Client: The target is a YgiT-type zinc finger protein from Enterococcus: MYCANCKKEMKDSTTKMEAPGKESTVEVVNIPSSICPNCEAQVVDSITAALVYKSAKKCKEATLDFDKLSGIGIMAGKLSK

The starting antibody Fv is: VH: QVQLVQSGAEVKKPGSSVKVSCKASGGDSDVYTISWVRQAPGQGLEWMGWIFLQGFFINYAQKFQGRVIITADESSNTAYMELNSLKSEDTAVYYCAKTEIDVEEDEDDLDVELRDIWGQGTMVTVSS VL: DIVLTQTPLSLPVSLGDQASISCRSSQSLLGKYGILYLHWYLQKPGQSPKLLIYKASSRASGVPDRFSGSGSGTDFTLKISRVEAEDLGVYFCSQDFGGGLVTFGAGTKLELK

Computed backbone of the complex, before any changes:
Amino acid sequence: MYCANCKKEMKDSTTKMEAPGKESTVEVVNIPSSICPNCEAQVVDSITAALVYKSAKKCKEATLDFDKLSGIGIMAGKLSK
Amino acid sequence: QVQLVQSGAEVKKPGSSVKVSCKASGGDSDVYTISWVRQAPGQGLEWMGWIFLQGFFINYAQKFQGRVIITADESSNTAYMELNSLKSEDTAVYYCAKTEIDVEEDEDDLDVELRDIWGQGTMVTVSS
Amino acid sequence: DIVLTQTPLSLPVSLGDQASISCRSSQSLLGKYGILYLHWYLQKPGQSPKLLIYKASSRASGVPDRFSGSGSGTDFTLKISRVEAEDLGVYFCSQDFGGGLVTFGAGTKLELK
């Protein structure tokens, strides 16, 4: 996958973002992403983004670790490098 | 029931810009993308870019980077695609497509269901 | 960019025939969550495209079970067990691997002999 701006090959990474939670804003961490090594632009796959949003809505805590989602934790381990 | 209604056909001169609207009505999913896809007469489909209306991401096809701007207005449930510096080869039908993404996590599995809805298309003709 | 190569580009059939359309990707489409990021669309004459098969083998809502998708990695197939008149049109494969750069195959026109 190539950065649209720099045309450099993107690298696997993680990101974090804030999403609306059940009672308050949740910081979701360890979200799988691709990052441009030159300009640091990040891309998150649409299924990952859907999971972040849906999981955060159920969350009452201030932080949600994407790696520790129950079923996804097993699946993410199979897909992680 | 989700419907996507696009703005009407446009005739443009080379060097000008066009902005196509795509209004969503109905629907019960709050997790979706809006994509823009064009089709020149007698040709195949060409993806231009997409946006998450929940404010997470926007991506553009490399071919259109710098010429295309995809935006959304949450208050009116309307997405927009603006294409600048028009050329005759930009003559095409422009589609918006909504993809609803339903994910359900299970103990060992992730269930993903996709549903698409396409607008009726907007003909943009670029001629001198 | 990921290139999708469809074969054949034109597929003349008689009603009731079995039809098979191939899509080959320039790289593996097996991605996150064990998902194949390969989808099939049908565009009937004068209509917008519609999703037919997603994740290589899942039928979209309302799609008859005479349509089936299969494949792994780089090679994918769409099969129609018995072609009906309503199945005529152009079939496109599409990939959204990595979430950022969608491409389409060139299309396969399913038409009457």
């Amino acid at each position: 996958m190539y950065c649209a701006n720099c045309k450099k090959e993107m690298k696997d990474s993680t990101t974090k973002m804030e999403a609306p939670g059940k009672e308050s804003t949740v910081e979701v961490v360890n979200i799988p992403s691709s990052i441009c090594p030159n300009c640091e632009a990040q891309v998150v796959d649409s299924i990952t983004a859907a999971l972040v949003y849906k999981s955060a809505k159920k969350c009452k805590e201030a932080t949600l670790d994407f790696d520790k989602l129950s079923g996804i934790g097993i699946m993410a381990g199979k897909l992680s490098k | 029931q989700v419907q996507l209604v696009q703005s009407g056909a446009e005739v443009k001169k080379p060097g000008s810009s066009v902005k196509v609207s795509c209004k969503a009505s109905g629907g019960d999913s709050d997790v979706y993308t809006i994509s823009w896809v064009r089709q020149a007469p007698g040709q195949g489909l060409e993806w231009m870019g997409w946006i998450f209306l929940q404010g997470f991401f926007i991506n553009y096809a490399q071919k259109f980077q710098g010429r295309v701007i995809i935006t959304a207005d949450e208050s009116s449930n309307t997405a927009y695609m603006e294409l600048n510096s028009l050329k005759s080869e930009d003559t095409a039908v422009y589609y918006c497509a909504k993809t609803e993404i339903d994910v359900e996590e299970d103990e060992d599995d992730l269930d993903v269901e996709l549903r698409d809805i396409w607008g009726q298309g907007t003909m943009v003709t670029v001629s001198s | 960019d990921i290139v999708l190569t469809q074969t054949p580009l034109s597929l003349p059939v008689s009603l009731g025939d079995q039809a098979s359309i191939s899509c080959r990707s320039s790289q593996s489409l097996l991605g996150k969550y064990g998902i194949l990021y390969l989808h099939w669309y049908l565009q009937k004459p004068g209509q917008s495209p519609k999703l037919l098969i997603y994740k290589a083998s899942s039928r979209a809502s309302g799609v008859p079970d005479r349509f089936s998708g299969s494949g792994s990695g780089t090679d994918f197939t769409l099969k129609i067990s018995r072609v009906e008149a309503e199945d005529l049109g152009v079939y496109f494969c599409s990939q959204d691997f990595g979430g950022g750069l969608v491409t389409f195959g060139a299309g396969t026109k399913l038409e009457l002999k």

Where do they meet?

Consultant: Mainly along the target's helical stretch from Ser46 to Lys54, with neighbors such as Met17, Asp45 and Ile72. Numbering is sequential along each chain, and residues without a VH or VL label belong to the target. All structures and binding effects here come from computer modelling, not measurement.

Client: What happens with VH E105L and VL G100N?

Consultant: VH Glu105 lies against Ile72, and VL Gly100 grazes Met1 and Val43. Predicted affinity increases, making this variant the baseline. VH Leu105 meets Leu69 and Ser70, while VL Asn100 rests on Val43. Leucine probably suits this largely nonpolar patch better than a charge does, though either replacement could be responsible.

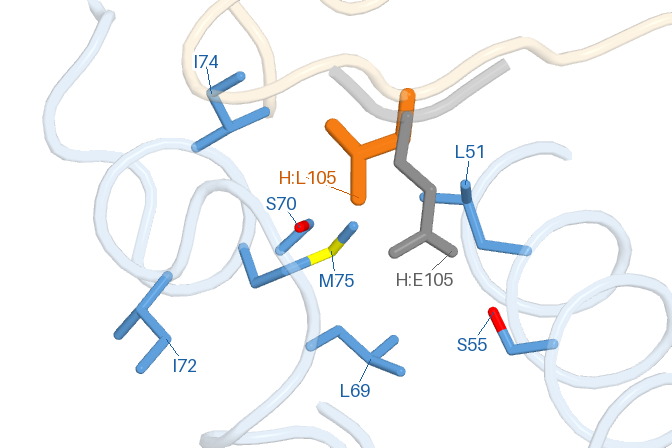
VH E105L near Leu69, Ser70 and Ile72, with the old side chain gray, the new one orange and target residues blue. Here and below, any dashes link polar atoms that lie close in one sampled model; some don't hold up in repeat predictions, and the text doesn't count them.

Client: And VH F56W/L105M/D109N with VL Y33I?

Consultant: VH Phe56 touches Met17, VH Leu105 touches Leu69 and Ser70, and VH Asp109 has no lasting partner. VL Tyr33 contacts Ile47, Leu51 and Met75 and hydrogen-bonds to Thr48. Predicted affinity is about unchanged, so the baseline stays. VH Trp56 spreads from Met17 to Tyr53 and bonds to the Glu18 backbone, while VL Ile33 touches Ile47 and Thr48 without a hydrogen bond. Gains and losses may cancel.

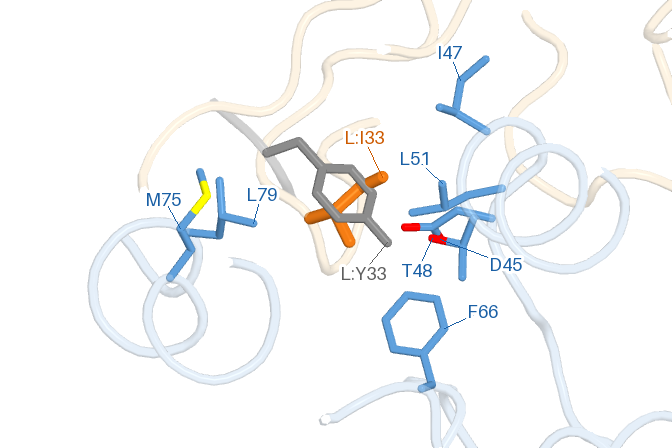
VL Y33I beside Ile47, Thr48, Leu51 and Met75.

Client: How about VH D30A/L105Y with VL Y33F/G98F?

Consultant: VH Asp30 forms a salt bridge with Lys57, and VL Gly98 brushes Met1 and Val43 through Asp45; VH Leu105 and VL Tyr33 sit as before. Here predicted affinity decreases. The salt bridge disappears, VH Tyr105 moves to Leu51 and Ser55, and VL Phe33 meets Leu51 and Phe66 but has no hydroxyl for Thr48. The lost polar links may contribute.

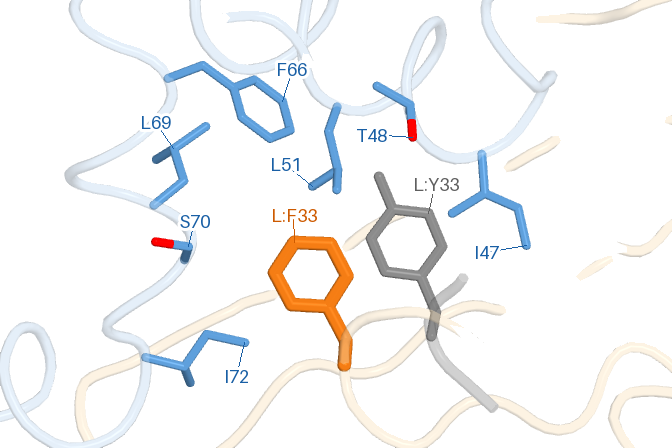
VL Y33F among Ile47, Thr48, Leu51 and Phe66.

Client: What of VH I101F/L105E/L110W with VL G98H?

Consultant: VH Ile101 rests on Ala50, VH Leu105 on Leu69 and Ser70, and VH Leu110 on Leu51, while VL Gly98 makes only glancing contact. The variant decreases predicted affinity. The antibody shifts: VH Trp110 lies against Lys54, Ser55 and Gly71, VH Glu105 only skims Lys58, and VH Val103 loses its backbone bond to Lys54. The larger rings may displace CDR-H3.

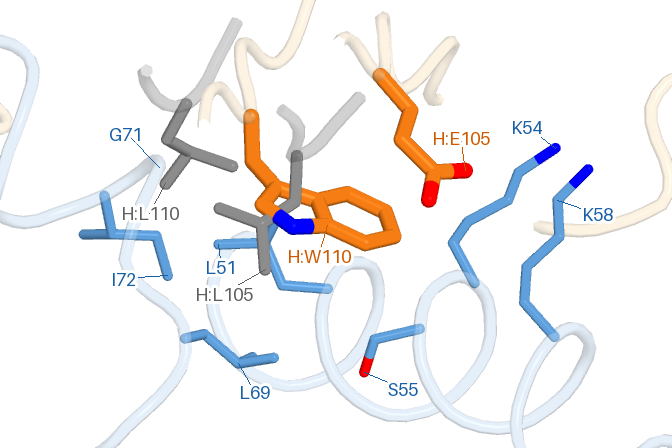
VH L110W/L105E near Leu51, Lys54 and Lys58, with the old binder laid onto the new pose.

Client: Suppose we take VH Q54S/G55L/D116E?

Consultant: None of the original residues holds a steady contact. Predicted affinity stays roughly level, and the baseline stands. VH Ser54 reaches Tyr53, and VH Leu55 meets Ala19, Ala49 and Tyr53. However, VH Leu53 leaves Tyr53 and VH Phe56 leaves Met17, so the loop seems to trade one grip for another.

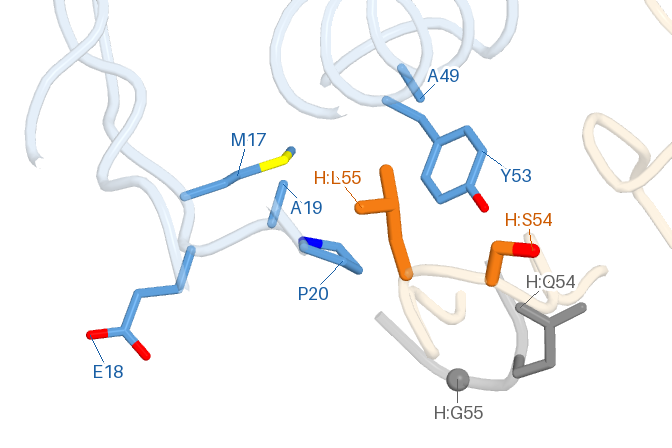
VH Q54S/G55L near Ala19, Ala49 and Tyr53, with the old binder superimposed on the new pose.

Client: And VH F52W/V103Y/L110S with VL N100H?

Consultant: VH Phe52 sits on Ala49, VH Leu110 on Leu51 and VL Asn100 on Val43. VH Val103 touches Ala50, Leu51 and Lys54, with a backbone bond to that lysine. Predicted affinity decreases sharply. No reliable binding arrangement emerges, so contacts cannot explain why, though larger rings could crowd the helix.

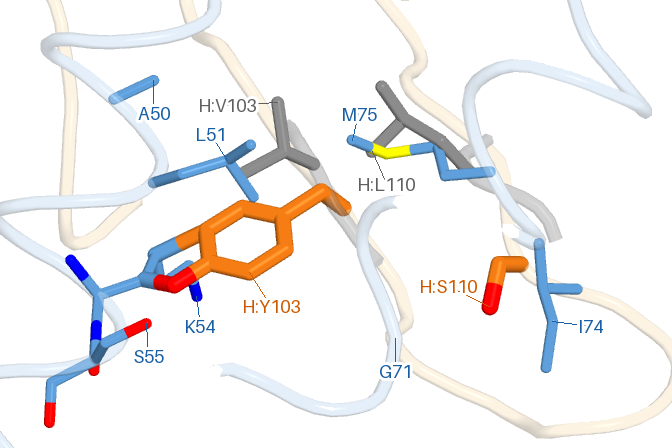
VH V103Y/L110S with Ala50, Leu51 and Lys54.

Client: What about VH V31P/Q54S with VL V102Y?

Consultant: VH Val31 contacts Ala50 and Tyr53; the other positions have no regular partner. This time predicted affinity increases, and all three replacements enter the baseline. VH Pro31 keeps the same partners, VL Tyr102 grazes Ser46, and VH Phe56 gains Ala19, although the bridge from VH Asp30 to Lys57 goes. The contacts explain little; proline may help by stiffening CDR-H1.

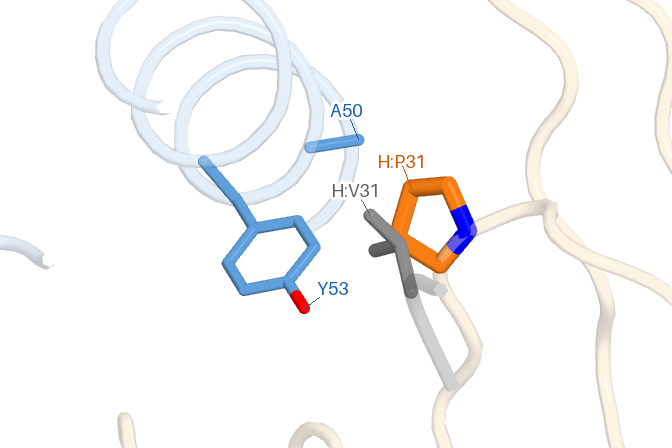
VH V31P beside Ala50 and Tyr53.

Client: How does VH P31V/W50H/E107N with VL G99W fare?

Consultant: VH Pro31 meets Ala50 and Tyr53, VH Trp50 covers Ser46, and VH Glu107 has a backbone bond with Ser70. VL Gly99 skims Met1, Val43 and Asp45. The result is a decrease in predicted affinity. VH Val31 keeps only Ala50, and VH His50 and VH Asn107 lose contact. VL Trp99 reaches Asp45, Ser46 and Ala49, apparently without making up the loss.

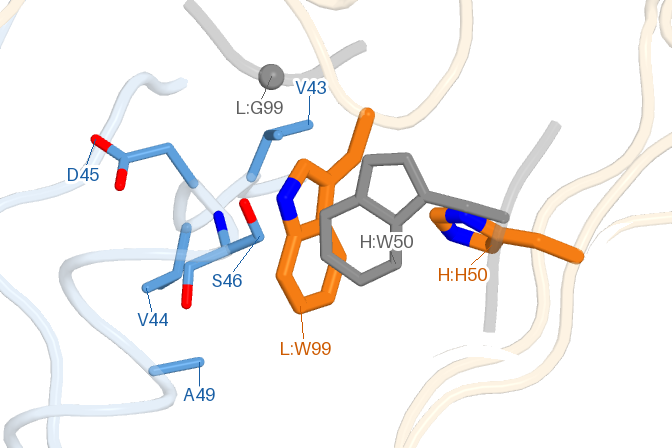
VL G99W and VH W50H around Asp45, Ser46 and Ala49.

Client: And VH P31L/F56Y/V112I with VL N100Q?

Consultant: Besides the VH Pro31 contacts, VH Phe56 now spans Met17, Ala19, Pro20 and Tyr53, and VH Val112 touches Ile47. VL Asn100 meets Met1 and Val43 and bonds to the Tyr2 backbone. Predicted affinity decreases. VL Gln100 keeps that bond, VH Ile112 keeps Ile47, and VH Leu31 adds Lys54, but VH Tyr56 retains only Met17. Poorer packing there, or losing the proline, may be the cost.

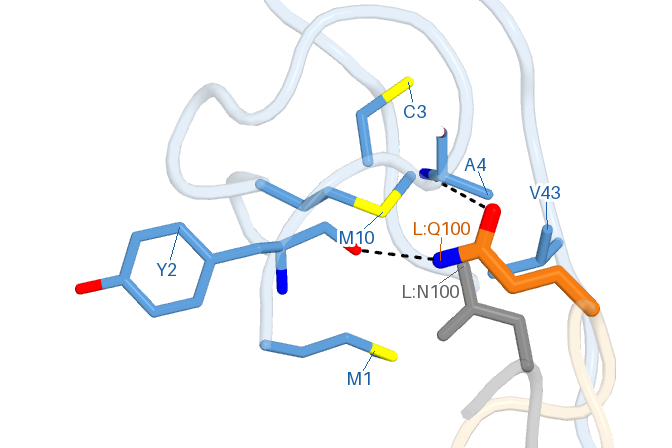
VL N100Q near Met1, Tyr2 and Val43.

Client: What happens with VH F52K/D108L and VL Y33F?

Consultant: VH Phe52 lies on Ala49, Ala50 and Tyr53, VH Asp108 has no stable partner, and VL Tyr33 contacts Ile47 and Leu51 while bonding to Thr48. There is a large decrease in predicted affinity, with no trustworthy pose to inspect. Putting a charge against a nonpolar surface is a plausible cause, as is removing the hydroxyl.

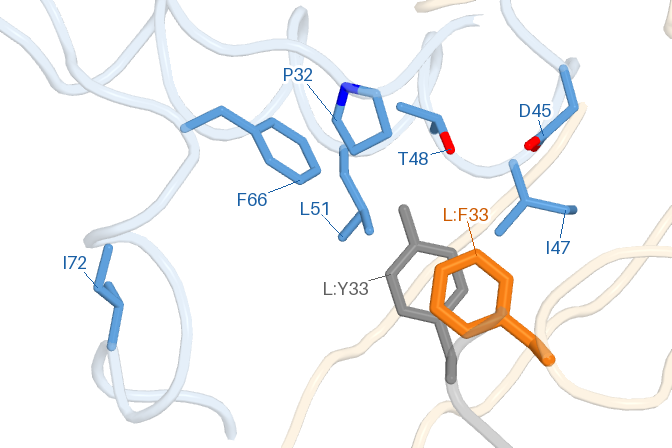
VL Y33F with Ile47, Thr48 and Leu51.

Client: How about VH D109G with VL Y37M/G98Q/G99P?

Consultant: VH Asp109 makes no steady contact, VL Tyr37 touches Ile47, and both VL glycines brush Met1, Val43 and Asp45. Predicted affinity increases, so this becomes the baseline. VL Pro99 settles onto Met1, Val43 and Asp45, VL Met37 keeps Ile47, and VH Gly109 grazes Met75. VH Leu105 also gains Leu51 and Gly71. A firmer CDR-L3 and better-seated CDR-H3 could both contribute.

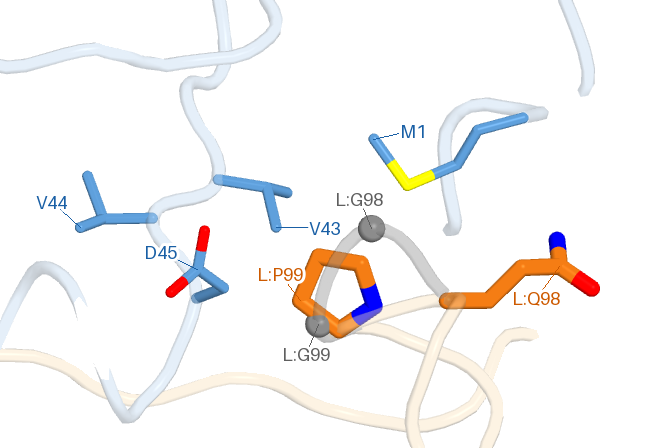
VL G98Q/G99P beside Met1, Val43 and Asp45.

Client: And VH N59L/D106Y with VL K32F/Y33M?

Consultant: VH Asn59 bonds to the Val44 backbone, and VH Asp106 skims Ser70 and Gly71. VL Lys32 touches Pro32 and pairs with Asp45, while VL Tyr33 meets Ile47, Leu51, Ile72 and Met75 and bonds to Thr48. With these replacements, predicted affinity decreases. VH Leu59 touches Val43, VL Phe32 only grazes Leu51, and VL Met33 disengages. Losing the polar anchors and the ring's packing probably matters.

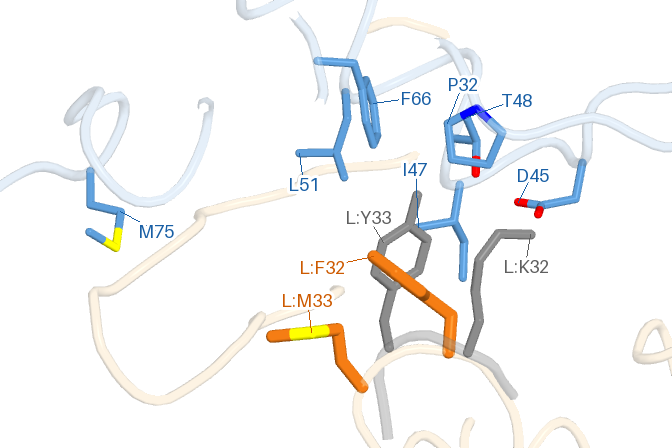
VL K32F/Y33M near Pro32, Asp45, Ile47 and Thr48.

Client: What does VH F52L/L53G/F56P do?

Consultant: All three original residues touch Tyr53; VH Phe52 also covers Ala49 and Ala50, and VH Phe56 covers Met17, Ala19 and Pro20. Predicted affinity decreases. VH Leu52 loses Ala50, VH Gly53 has no steady partner, and VH Pro56 holds only Met17. Smaller side chains seem to leave this surface underfilled.

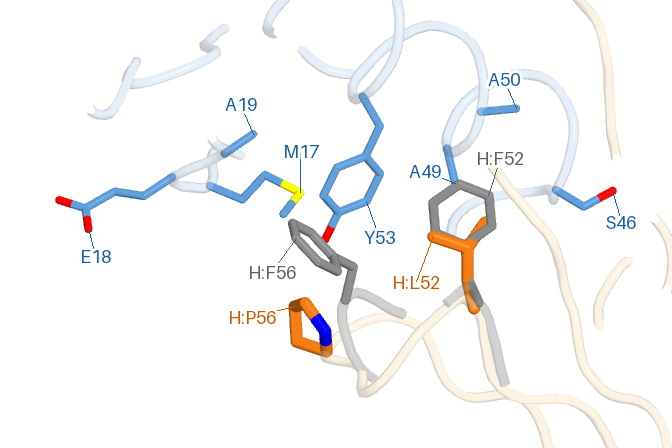
VH F52L/F56P near Met17, Ala49, Ala50 and Tyr53.

Client: And VH G55L with VL K32R?

Consultant: VH Gly55 has no regular contact, and VL Lys32 meets Pro32 and Asp45. The pair decreases predicted affinity. VL Arg32 preserves both interactions. VH Leu55 meets Ala19, Ala49, Val52 and Tyr53, but VH Leu53 again leaves Tyr53, and VH Phe56 loses Met17 and Ala19. Leucine appears to compete with its neighbors, a trade that was about even in the earlier variant.

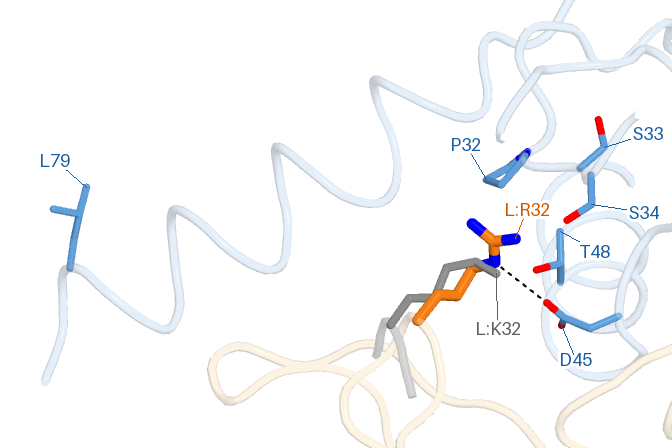
VL K32R near Pro32 and Asp45.

Client: What about VL Y33H/P99V?

Consultant: VL Tyr33 has its hydrophobic partners and its Thr48 bond, and VL Pro99 rests on Met1, Val43 and Asp45. Predicted affinity decreases steeply. VL His33 keeps only Ile47, VL Val99 swaps Met1 for Val44, and VL Lys32 switches from Asp45 to Asp12. Histidine may be too small and polar here, though losing the proline could matter too.

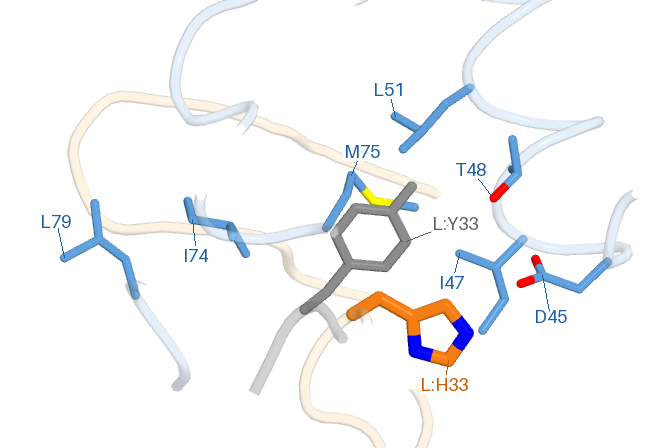
VL Y33H among Ile47, Thr48, Leu51 and Met75.

Client: And VH L114Y with VL K32R?

Consultant: VH Leu114 has no lasting contact, while VL Lys32 engages Pro32 and Asp45. Predicted affinity holds about steady, leaving the baseline in place. VH Tyr114 merely brushes Ser46 and Ile47. VL Arg32 keeps the salt bridge and adds a bond to the Leu79 backbone, suggesting that either positive residue can serve.

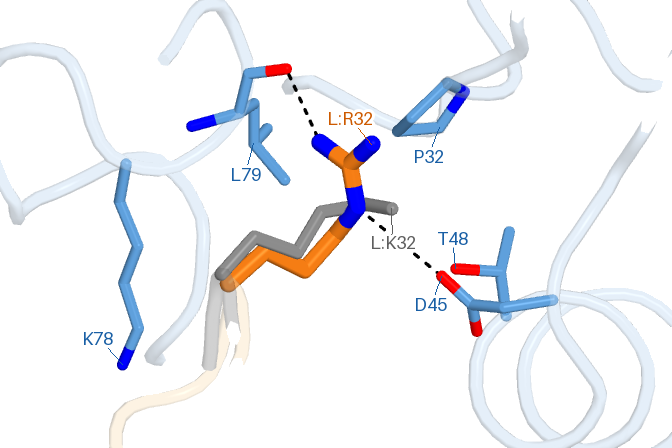
VL K32R with Pro32, Asp45 and Leu79.

Client: Which design comes out best overall?

Consultant: The one carrying VH V31P/Q54S/E105L/D109G and VL Y37M/G98Q/G99P/G100N/V102Y. Its predicted affinity is far above the starting design's, and its interface is modelled with confidence: VH: QVQLVQSGAEVKKPGSSVKVSCKASGGDSDPYTISWVRQAPGQGLEWMGWIFLSGFFINYAQKFQGRVIITADESSNTAYMELNSLKSEDTAVYYCAKTEIDVELDEDGLDVELRDIWGQGTMVTVSS VL: DIVLTQTPLSLPVSLGDQASISCRSSQSLLGKYGILMLHWYLQKPGQSPKLLIYKASSRASGVPDRFSGSGSGTDFTLKISRVEAEDLGVYFCSQDFQPNLYTFGAGTKLELK

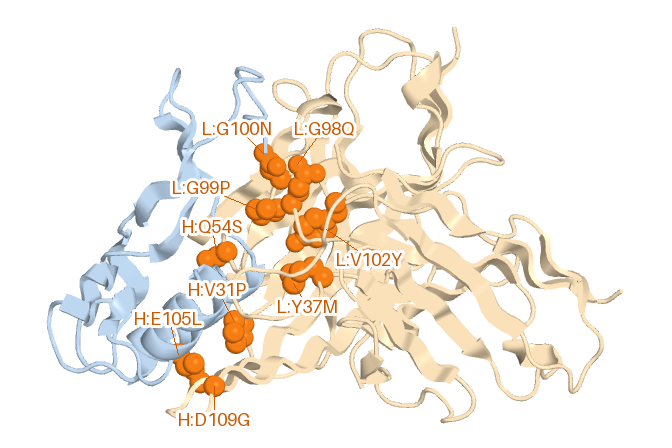
The final complex, with the target pale blue, the binder pale orange and side chains that differ from the start as orange spheres.

Client: So what does this target want from a binder?

Consultant: The predictions favor nonpolar cover along its helix, edged by polar anchors. VH Phe52, VH Leu53 and VH Phe56 together cover Ala49, Ala50, Tyr53 and the Met17 strand, with VH Trp50 on Ser46. Aliphatic residues at VH 101, 103, 105, 110 and 112 suit Ile47, Ala50, Leu51 and the region from Leu69 to Met75. VL Tyr33 supplies both packing and a bond to Thr48; only the variant with isoleucine there holds level.

Around the edge, they favor a positive residue at VL 32 for Asp45, VH Asp102 opposite Lys54, asparagines at VH 59 and VL 100 to bond with the target backbone, and prolines at VH 31 and VL 99. They argue against charge at VH 52 or 105, large rings at VH 101, 103, 105 or 110, shrinking the CDR-H2 hydrophobic residues, and adding bulk at VH 55. Because the replacements come in groups, each single-position preference remains an inference.